# A minibinder against thymidylate synthase ThyX

Target, thymidylate synthase ThyX: MRFRILNKNPMYDYREACKITQGIDLEQLLQEYGLWSSPVKEVEFWIKQIVANHSTLRSIHFRLVDTRPKSVVMQLIRATKGHPQPEVQSSRPDWNDGKERSSDPYEDKLFMQDHTAESFIEMAKQRLCARTEERTRKAMQEMVFALRDSKEPFLRAVGLCCHPYCWWYGKCPEIKGCEGVSKLSDRVIDYFNLKK

Starting binder, 79 residues: QELSEKVLEAMLYIKIDGPPFPPSSSSFFAKMAEENFRQLVDRFKDKNDVLEALKYVYENTKNEDEKRSLKYYIKKLEE

The binder's first helix lay along a largely hydrophobic target surface formed by Ile47, Leu160, Val188 and Tyr191, with Arg148 and Arg156 at its edge. The second helix ran from target Ala130 and Arg137 toward Phe145 and Asp149, and the third touched target Leu194.

All structures and binding outcomes here were computed, and none was measured. Each candidate was built on and compared with the baseline, the best design up to that point.

## The first two helices and their connecting loop

For this binder, Ser24Tyr with Glu35Gln was predicted to hinder binding severely. Binder Ser24, in the loop, had made no lasting contact, and Glu35, on the second helix, had only grazed target Lys138, Gln141 and Phe145. The candidate could not be placed reliably on the target, so there were no new contacts to explain the loss or assign it to either edit. Both were dropped.

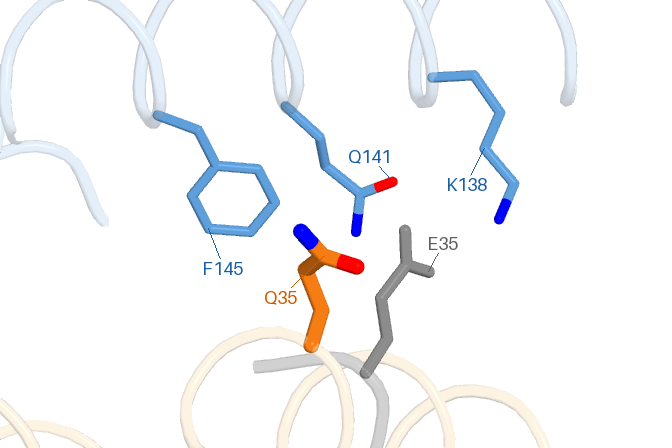
Glu35Gln, with the candidate laid onto the earlier pose, near target Lys138, Gln141 and Phe145 (old side chain gray, new one orange, target residues blue). The close-ups each come from a single predicted structure, whose polar contacts are dashed; a bond that most other predictions lack is treated as absent in the text.

The Met11Asn candidate had a far lower predicted affinity than the baseline and was discarded. On the binder's first helix, methionine had rested against target Tyr191, Leu194 and Lys195. Asparagine reached only Tyr191, although binder Pro20 picked up target Trp167. A polar amide that is also a poor helix former probably suited this greasy spot badly.

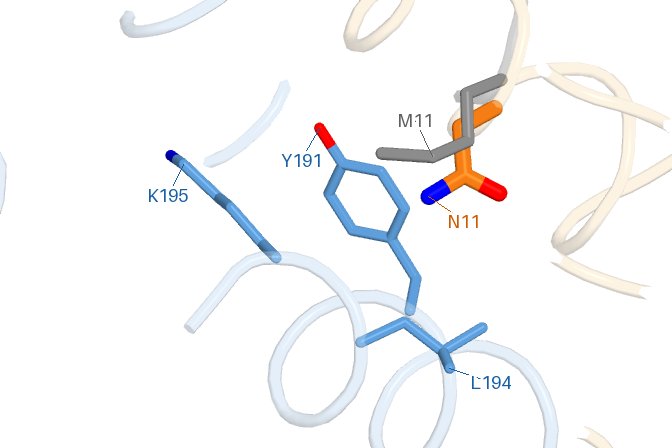
Met11Asn beside target Tyr191, Leu194 and Lys195.

Introduced into the baseline, Ile16Leu and Ser24Gly produced a predicted gain in binding. At the end of the binder's first helix, Leu16 kept isoleucine's contacts with target Ile47, Leu160 and Val188, added Leu184, and made backbone hydrogen bonds to His163 and Arg187. Gly24, like the serine, stayed clear of the target. Leucine branches farther from the backbone and may have filled the pocket better, though glycine could have helped by relaxing the loop. Both edits entered the baseline.

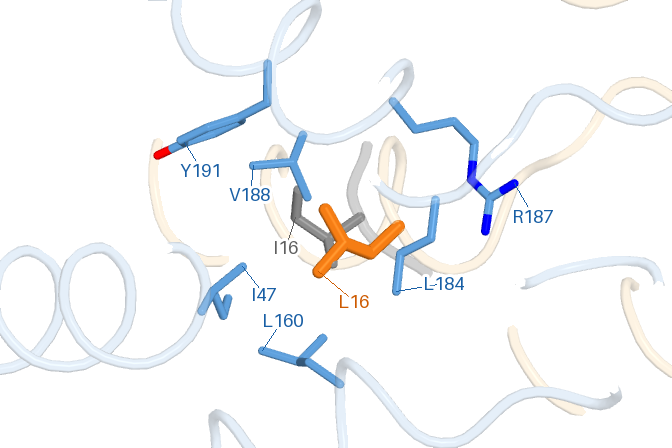
Ile16Leu among target Ile47, Leu160, Leu184, Arg187, Val188 and Tyr191.

Carrying Gln39His, the binder was expected to bind better than the baseline. Glutamine, on the second helix, had leaned on target Phe145. Histidine held that contact and added a hydrogen bond to target Asp149. An imidazole offers both a flat face and a hydrogen-bond donor, which plausibly suited a spot between an aromatic ring and a carboxylate. The edit was carried forward.

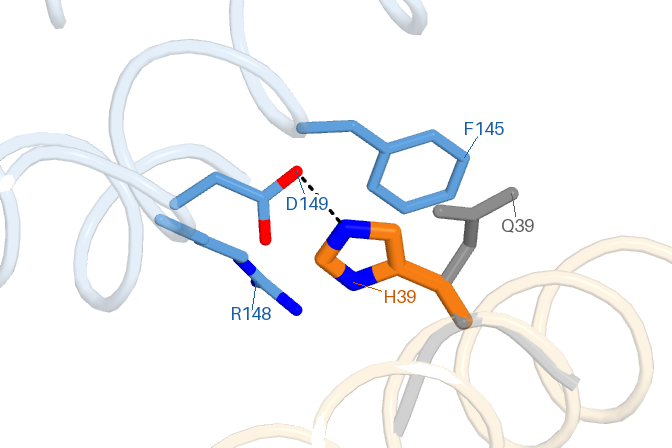
Gln39His beside target Phe145, Arg148 and Asp149.

## The patch around target Tyr191

The modeled complex suggested that Met11Ile left binding essentially unchanged, so the baseline kept methionine. Isoleucine touched target Tyr191 but gave up Leu194 and Lys195, just as asparagine had. Those lost contacts therefore could hardly explain asparagine's poor showing. More likely, binder position 11 needed hydrophobic character rather than methionine's full reach.

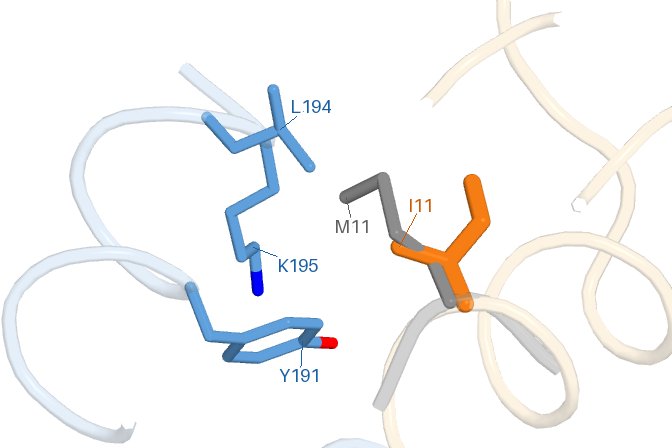
Met11Ile beside target Tyr191, Leu194 and Lys195.

Met11Ile together with Thr61Ser was predicted to be binding-neutral, and neither was kept. Binder Ile11 again met only target Tyr191, while binder Leu8 settled against target Val40 and Tyr191. Position 61, in a binder loop, made no persistent contact as threonine or serine, consistent with its adding little to the isoleucine edit.

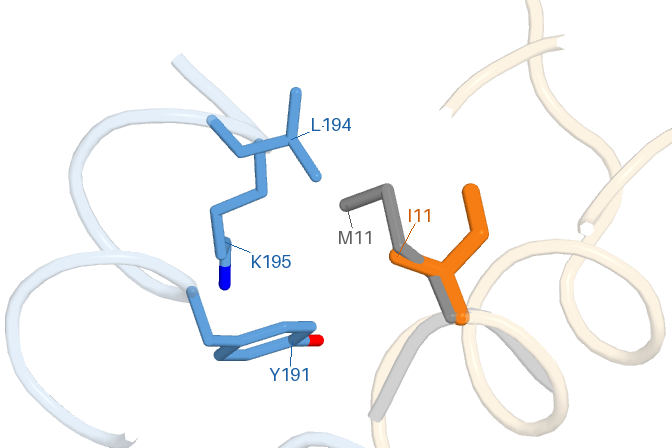
Met11Ile, in the candidate with Thr61Ser, near target Tyr191, Leu194 and Lys195.

## The polar edge around target Asp149

The candidate with Gly18Leu and Arg43His had a higher predicted affinity than the baseline. On the binder's second helix, Arg43 had formed a salt bridge with target Asp149 and a hydrogen bond to the Arg148 backbone, but sat close to the like-charged Arg156. His43 lay against Asp149 and hydrogen-bonded to it without that repulsion.

In the binder loop, Gly18 had brushed target Arg187, and Leu18 made no stable contact. Yet binder Pro19 now met target Trp167 and Arg187, and binder Phe29 reached target Glu179. Charge relief, a reshaped loop or both could have been responsible. The pair joined the baseline.

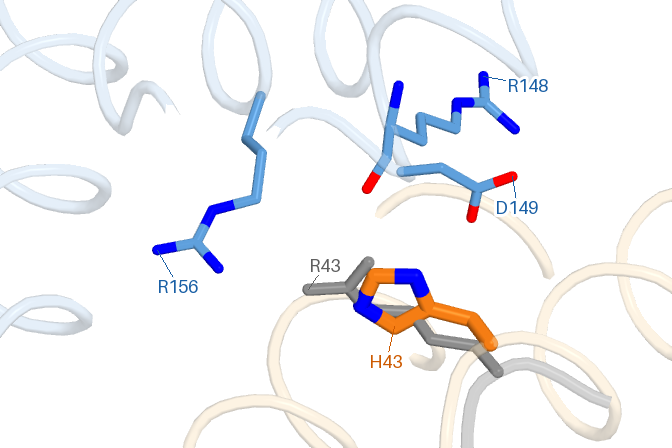
Arg43His near target Arg148, Asp149 and Arg156.

Introducing Glu5Asn and His39Leu produced a predicted loss in binding, and both were dropped. Asn5, on the binder's first helix, preserved the hydrogen bond to target Ser38, with less packing. Leu39 touched target Gln141 and Phe145 but lost histidine's contact with Arg148 and its hydrogen bonds to Asp149 and the Phe145 backbone. Binder Leu16 also slipped off target Ile47. Losing the polar bonds at position 39 would fit the earlier histidine result, though Asn5 may have contributed.

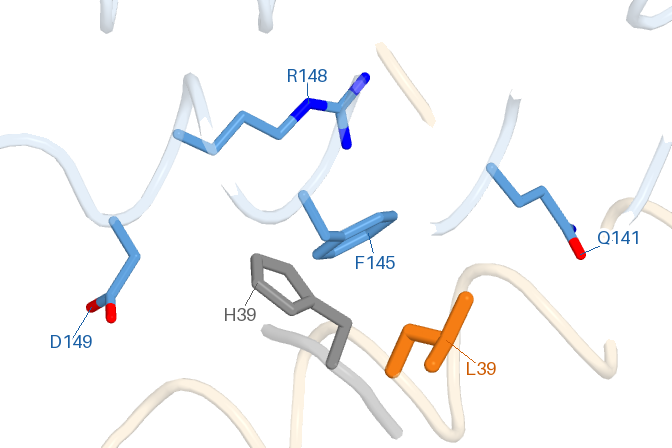
His39Leu beside target Gln141, Phe145, Arg148 and Asp149.

## The target loops and Arg148

With Phe29Val, the binder was expected to bind much like the baseline, which stayed in place. The phenylalanine, on the second helix, had spread across target Cys166, Trp167, Cys178, Glu179 and Val181, whereas valine touched only Trp167. Binder Asp17 and Asn36 gained contacts with target Arg148. Either these compensated, or the ring's broad footprint had been worth less than it looked.

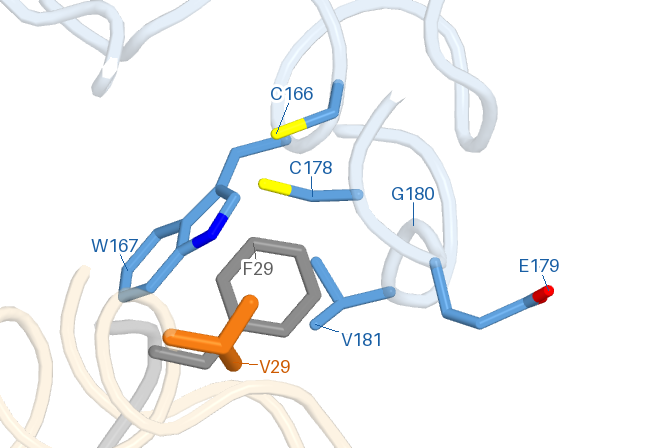
Phe29Val near target Cys166, Trp167, Cys178, Glu179, Gly180 and Val181.

The model suggested that Asp17Phe with Phe28Tyr loosened binding, and the pair was set aside. At the end of the binder's first helix, Phe17 traded a salt bridge with target Arg148 for packing against Arg148, Leu160 and His163. On the second helix, Tyr28 kept target Ala130 and Arg137, lost Cys129, and hydrogen-bonded to Arg137 and the Leu128 backbone. I suspect that removing the arginine's charge partner outweighed these additions, but the edits were not separated.

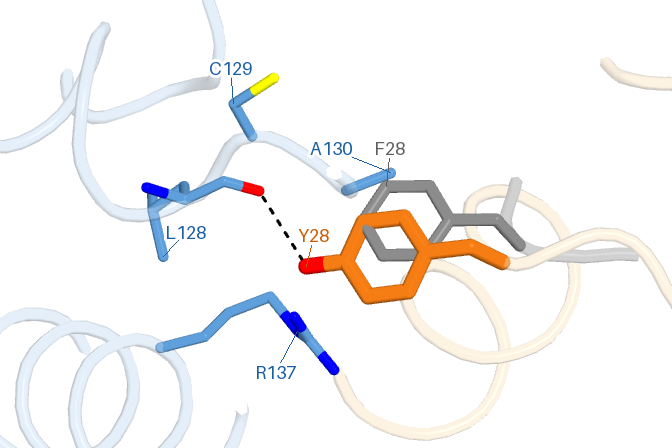
Phe28Tyr beside target Leu128, Cys129, Ala130 and Arg137.

For this binder, Glu5Lys with Asp17Glu was computed to be binding-neutral, and neither was adopted. Binder Lys5 lost the hydrogen bond to target Ser38 and merely skimmed that region. Binder Glu17 preserved the salt bridge to target Arg148, and its longer chain lay against Arg148 and Leu160. This fitted the idea that an acid mattered at position 17, while the Ser38 bond appeared expendable.

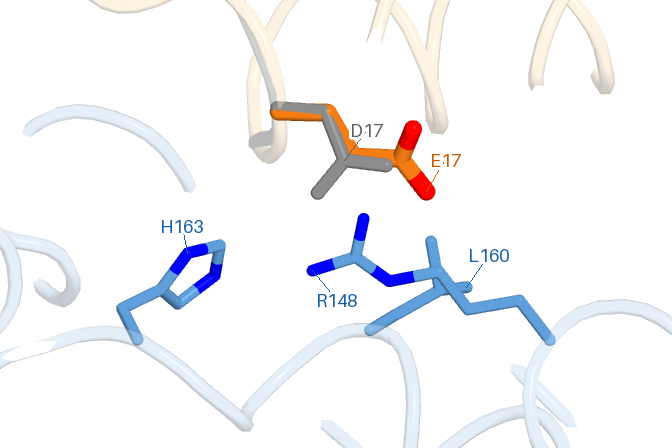
Asp17Glu near target Arg148, Leu160 and His163.

The candidate with Phe28Met and Tyr56Phe had a predicted affinity similar to the baseline's and was not retained. Binder Met28 still covered target Ala130 and Arg137 but missed Cys129. On the third helix, Phe56 lacked the hydroxyl to hydrogen-bond with the backbone of target Leu194 and hardly reached it. New salt bridges, from binder Lys31 to target Glu134 and binder Glu35 to target Arg137, may have offset these losses, although Lys31 also approached the like-charged Arg137.

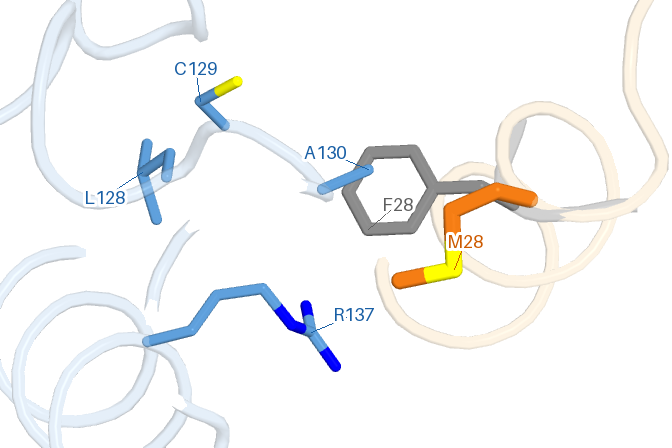
Phe28Met beside target Leu128, Cys129, Ala130 and Arg137.

## The hydrophobic surface under the first helix

Placed in the baseline, Leu12Tyr and Lys15Val produced a predicted loss in binding and were dropped. Binder Leu12 had nestled against target Ile47, Leu160 and Tyr191. Tyrosine left these for Val40, Phe192 and Glu44, hydrogen-bonding to the glutamate. Binder Val15 kept the backbone bond to target Arg187 and contact with Tyr191, but exchanged Asp190 and Leu194 for Phe192. The tyrosine may have been too bulky for leucine's seat, though replacing a lysine beside Asp190 could also have hurt.

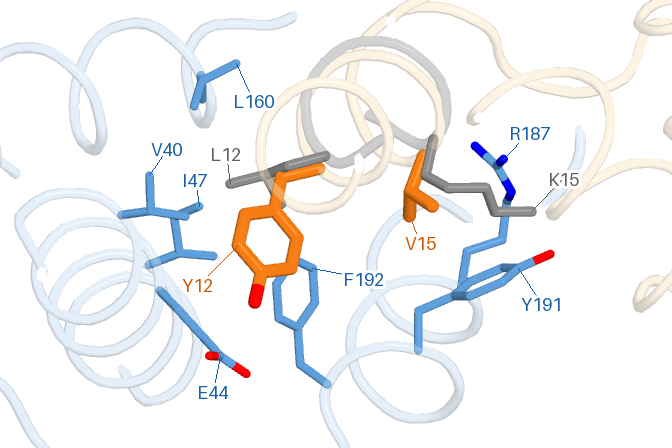
Leu12Tyr and Lys15Val among target Val40, Glu44, Ile47, Leu160, Arg187, Tyr191 and Phe192.

Carrying Leu12Ile and Ala33Ser, the binder was expected to bind about as well as the baseline, so neither edit was kept. Ile12 lost target Ile47 but stayed on Leu160 and Tyr191, suggesting that a similarly sized aliphatic residue could serve. On the binder's second helix, position 33 only grazed target Trp167, whether alanine or serine.

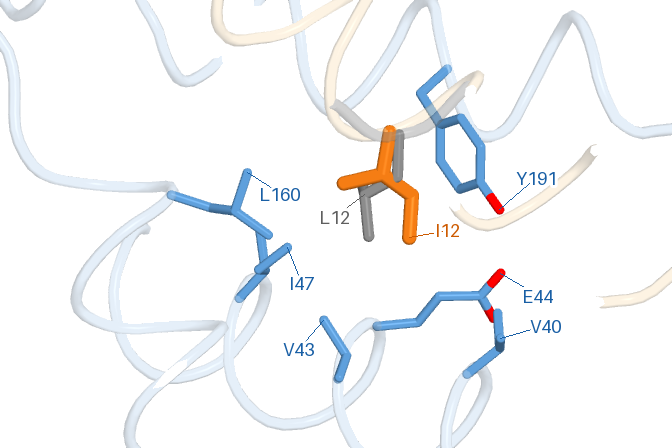
Leu12Ile among target Val40, Val43, Glu44, Ile47, Leu160 and Tyr191.

The modeled complex suggested that Leu16Tyr loosened binding, and the baseline kept leucine. Tyrosine retained target Ile47 and found Phe192, but lost Leu160, Leu184 and Val188, and its backbone bonded to His163 instead of Arg187. The binder shifted, pulling its Met11 and Leu12 off target Tyr191. A pocket that had taken isoleucine and leucine apparently could not hold the larger, more polar ring without displacing the helix.

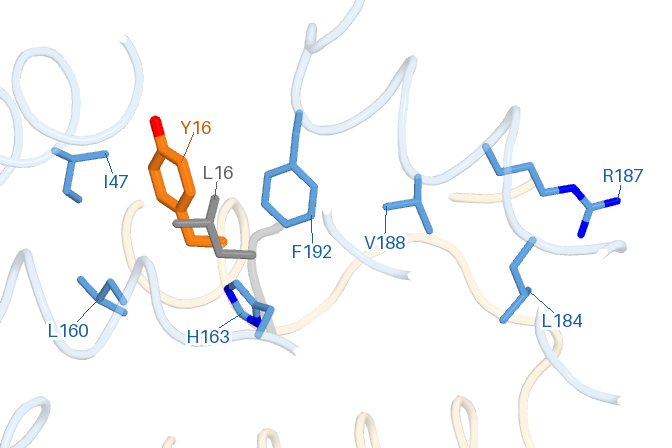
Leu16Tyr among target Ile47, Leu160, His163, Leu184, Arg187, Val188 and Phe192.

## The surface around target Leu128

Met32Ala was predicted to be binding-neutral and was not adopted. On the binder's second helix, methionine had touched target Leu128, Pro164 and Trp167. Alanine retained only Trp167, while binder Asn36 gained a hydrogen bond to target Arg148. As at position 29, a large side chain appeared dispensable here.

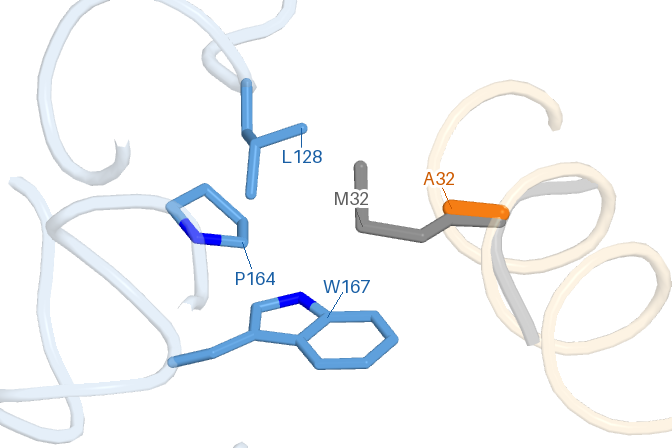
Met32Ala near target Leu128, Pro164 and Trp167.

The candidate with Leu8Phe and Phe28Leu had much the same predicted affinity as the baseline, and neither edit was carried forward. On the binder's first helix, Phe8 leaned on target Lys195, which leucine had scarcely reached. Binder Leu28 kept target Ala130 but lost Cys129 and Arg137. The salt bridges from binder Lys31 and Glu35 reappeared, as with Met28, perhaps again compensating for the missing ring.

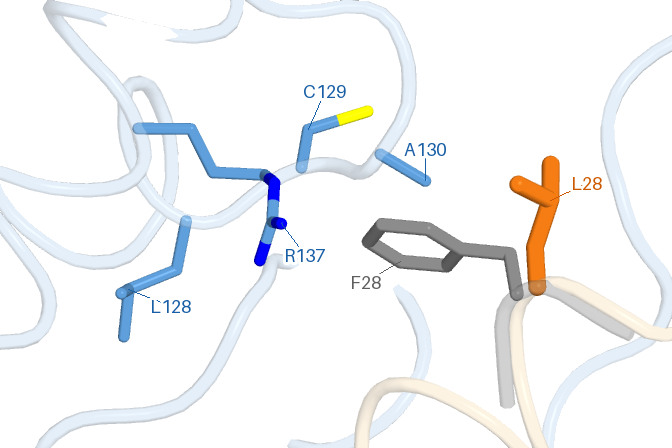
Phe28Leu beside target Leu128, Cys129, Ala130 and Arg137.

## What the ThyX site asks of a binder

The best design carried Ile16Leu, Gly18Leu, Ser24Gly, Gln39His and Arg43His. Its interface was modeled with confidence, and it was predicted to bind far better than the starting binder.

Final binder: QELSEKVLEAMLYIKLDLPPFPPGSSSFFAKMAEENFRHLVDHFKDKNDVLEALKYVYENTKNEDEKRSLKYYIKKLEE

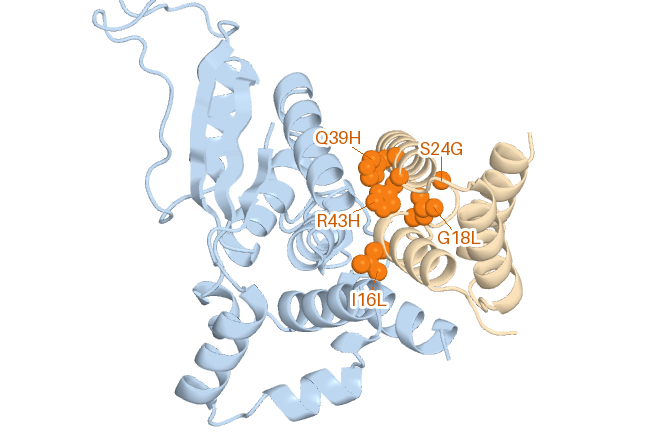
The whole final complex, with the target pale blue, the binder pale orange and side chains that differ from the start as orange spheres.

The predictions favored medium-sized aliphatic residues along the binder's first helix: methionine or isoleucine at 11 against target Tyr191, leucine or isoleucine at 12 against Leu160 and Tyr191, and leucine at 16 in the pocket of Ile47, Leu160, Leu184 and Val188. They argued against asparagine at 11, tyrosine at 16 and, less certainly, Leu12Tyr with Lys15Val.

At the polar edge, they favored histidine at binder position 39, between target Phe145 and Asp149. On evidence from paired edits, they also favored an acid at 17 facing target Arg148, and histidine over arginine at 43, near target Arg156. Candidates that made 17 or 39 hydrophobic fared worse.

In the binder loop, Leu18 and Gly24 accompanied predicted gains without steadily touching the target, while Ser24Tyr with Glu35Gln was a combination to avoid. Binder positions 28, 29 and 32 accepted smaller nonpolar side chains, so the predictions favored a snug aliphatic fit and matched polar partners over sheer contact area.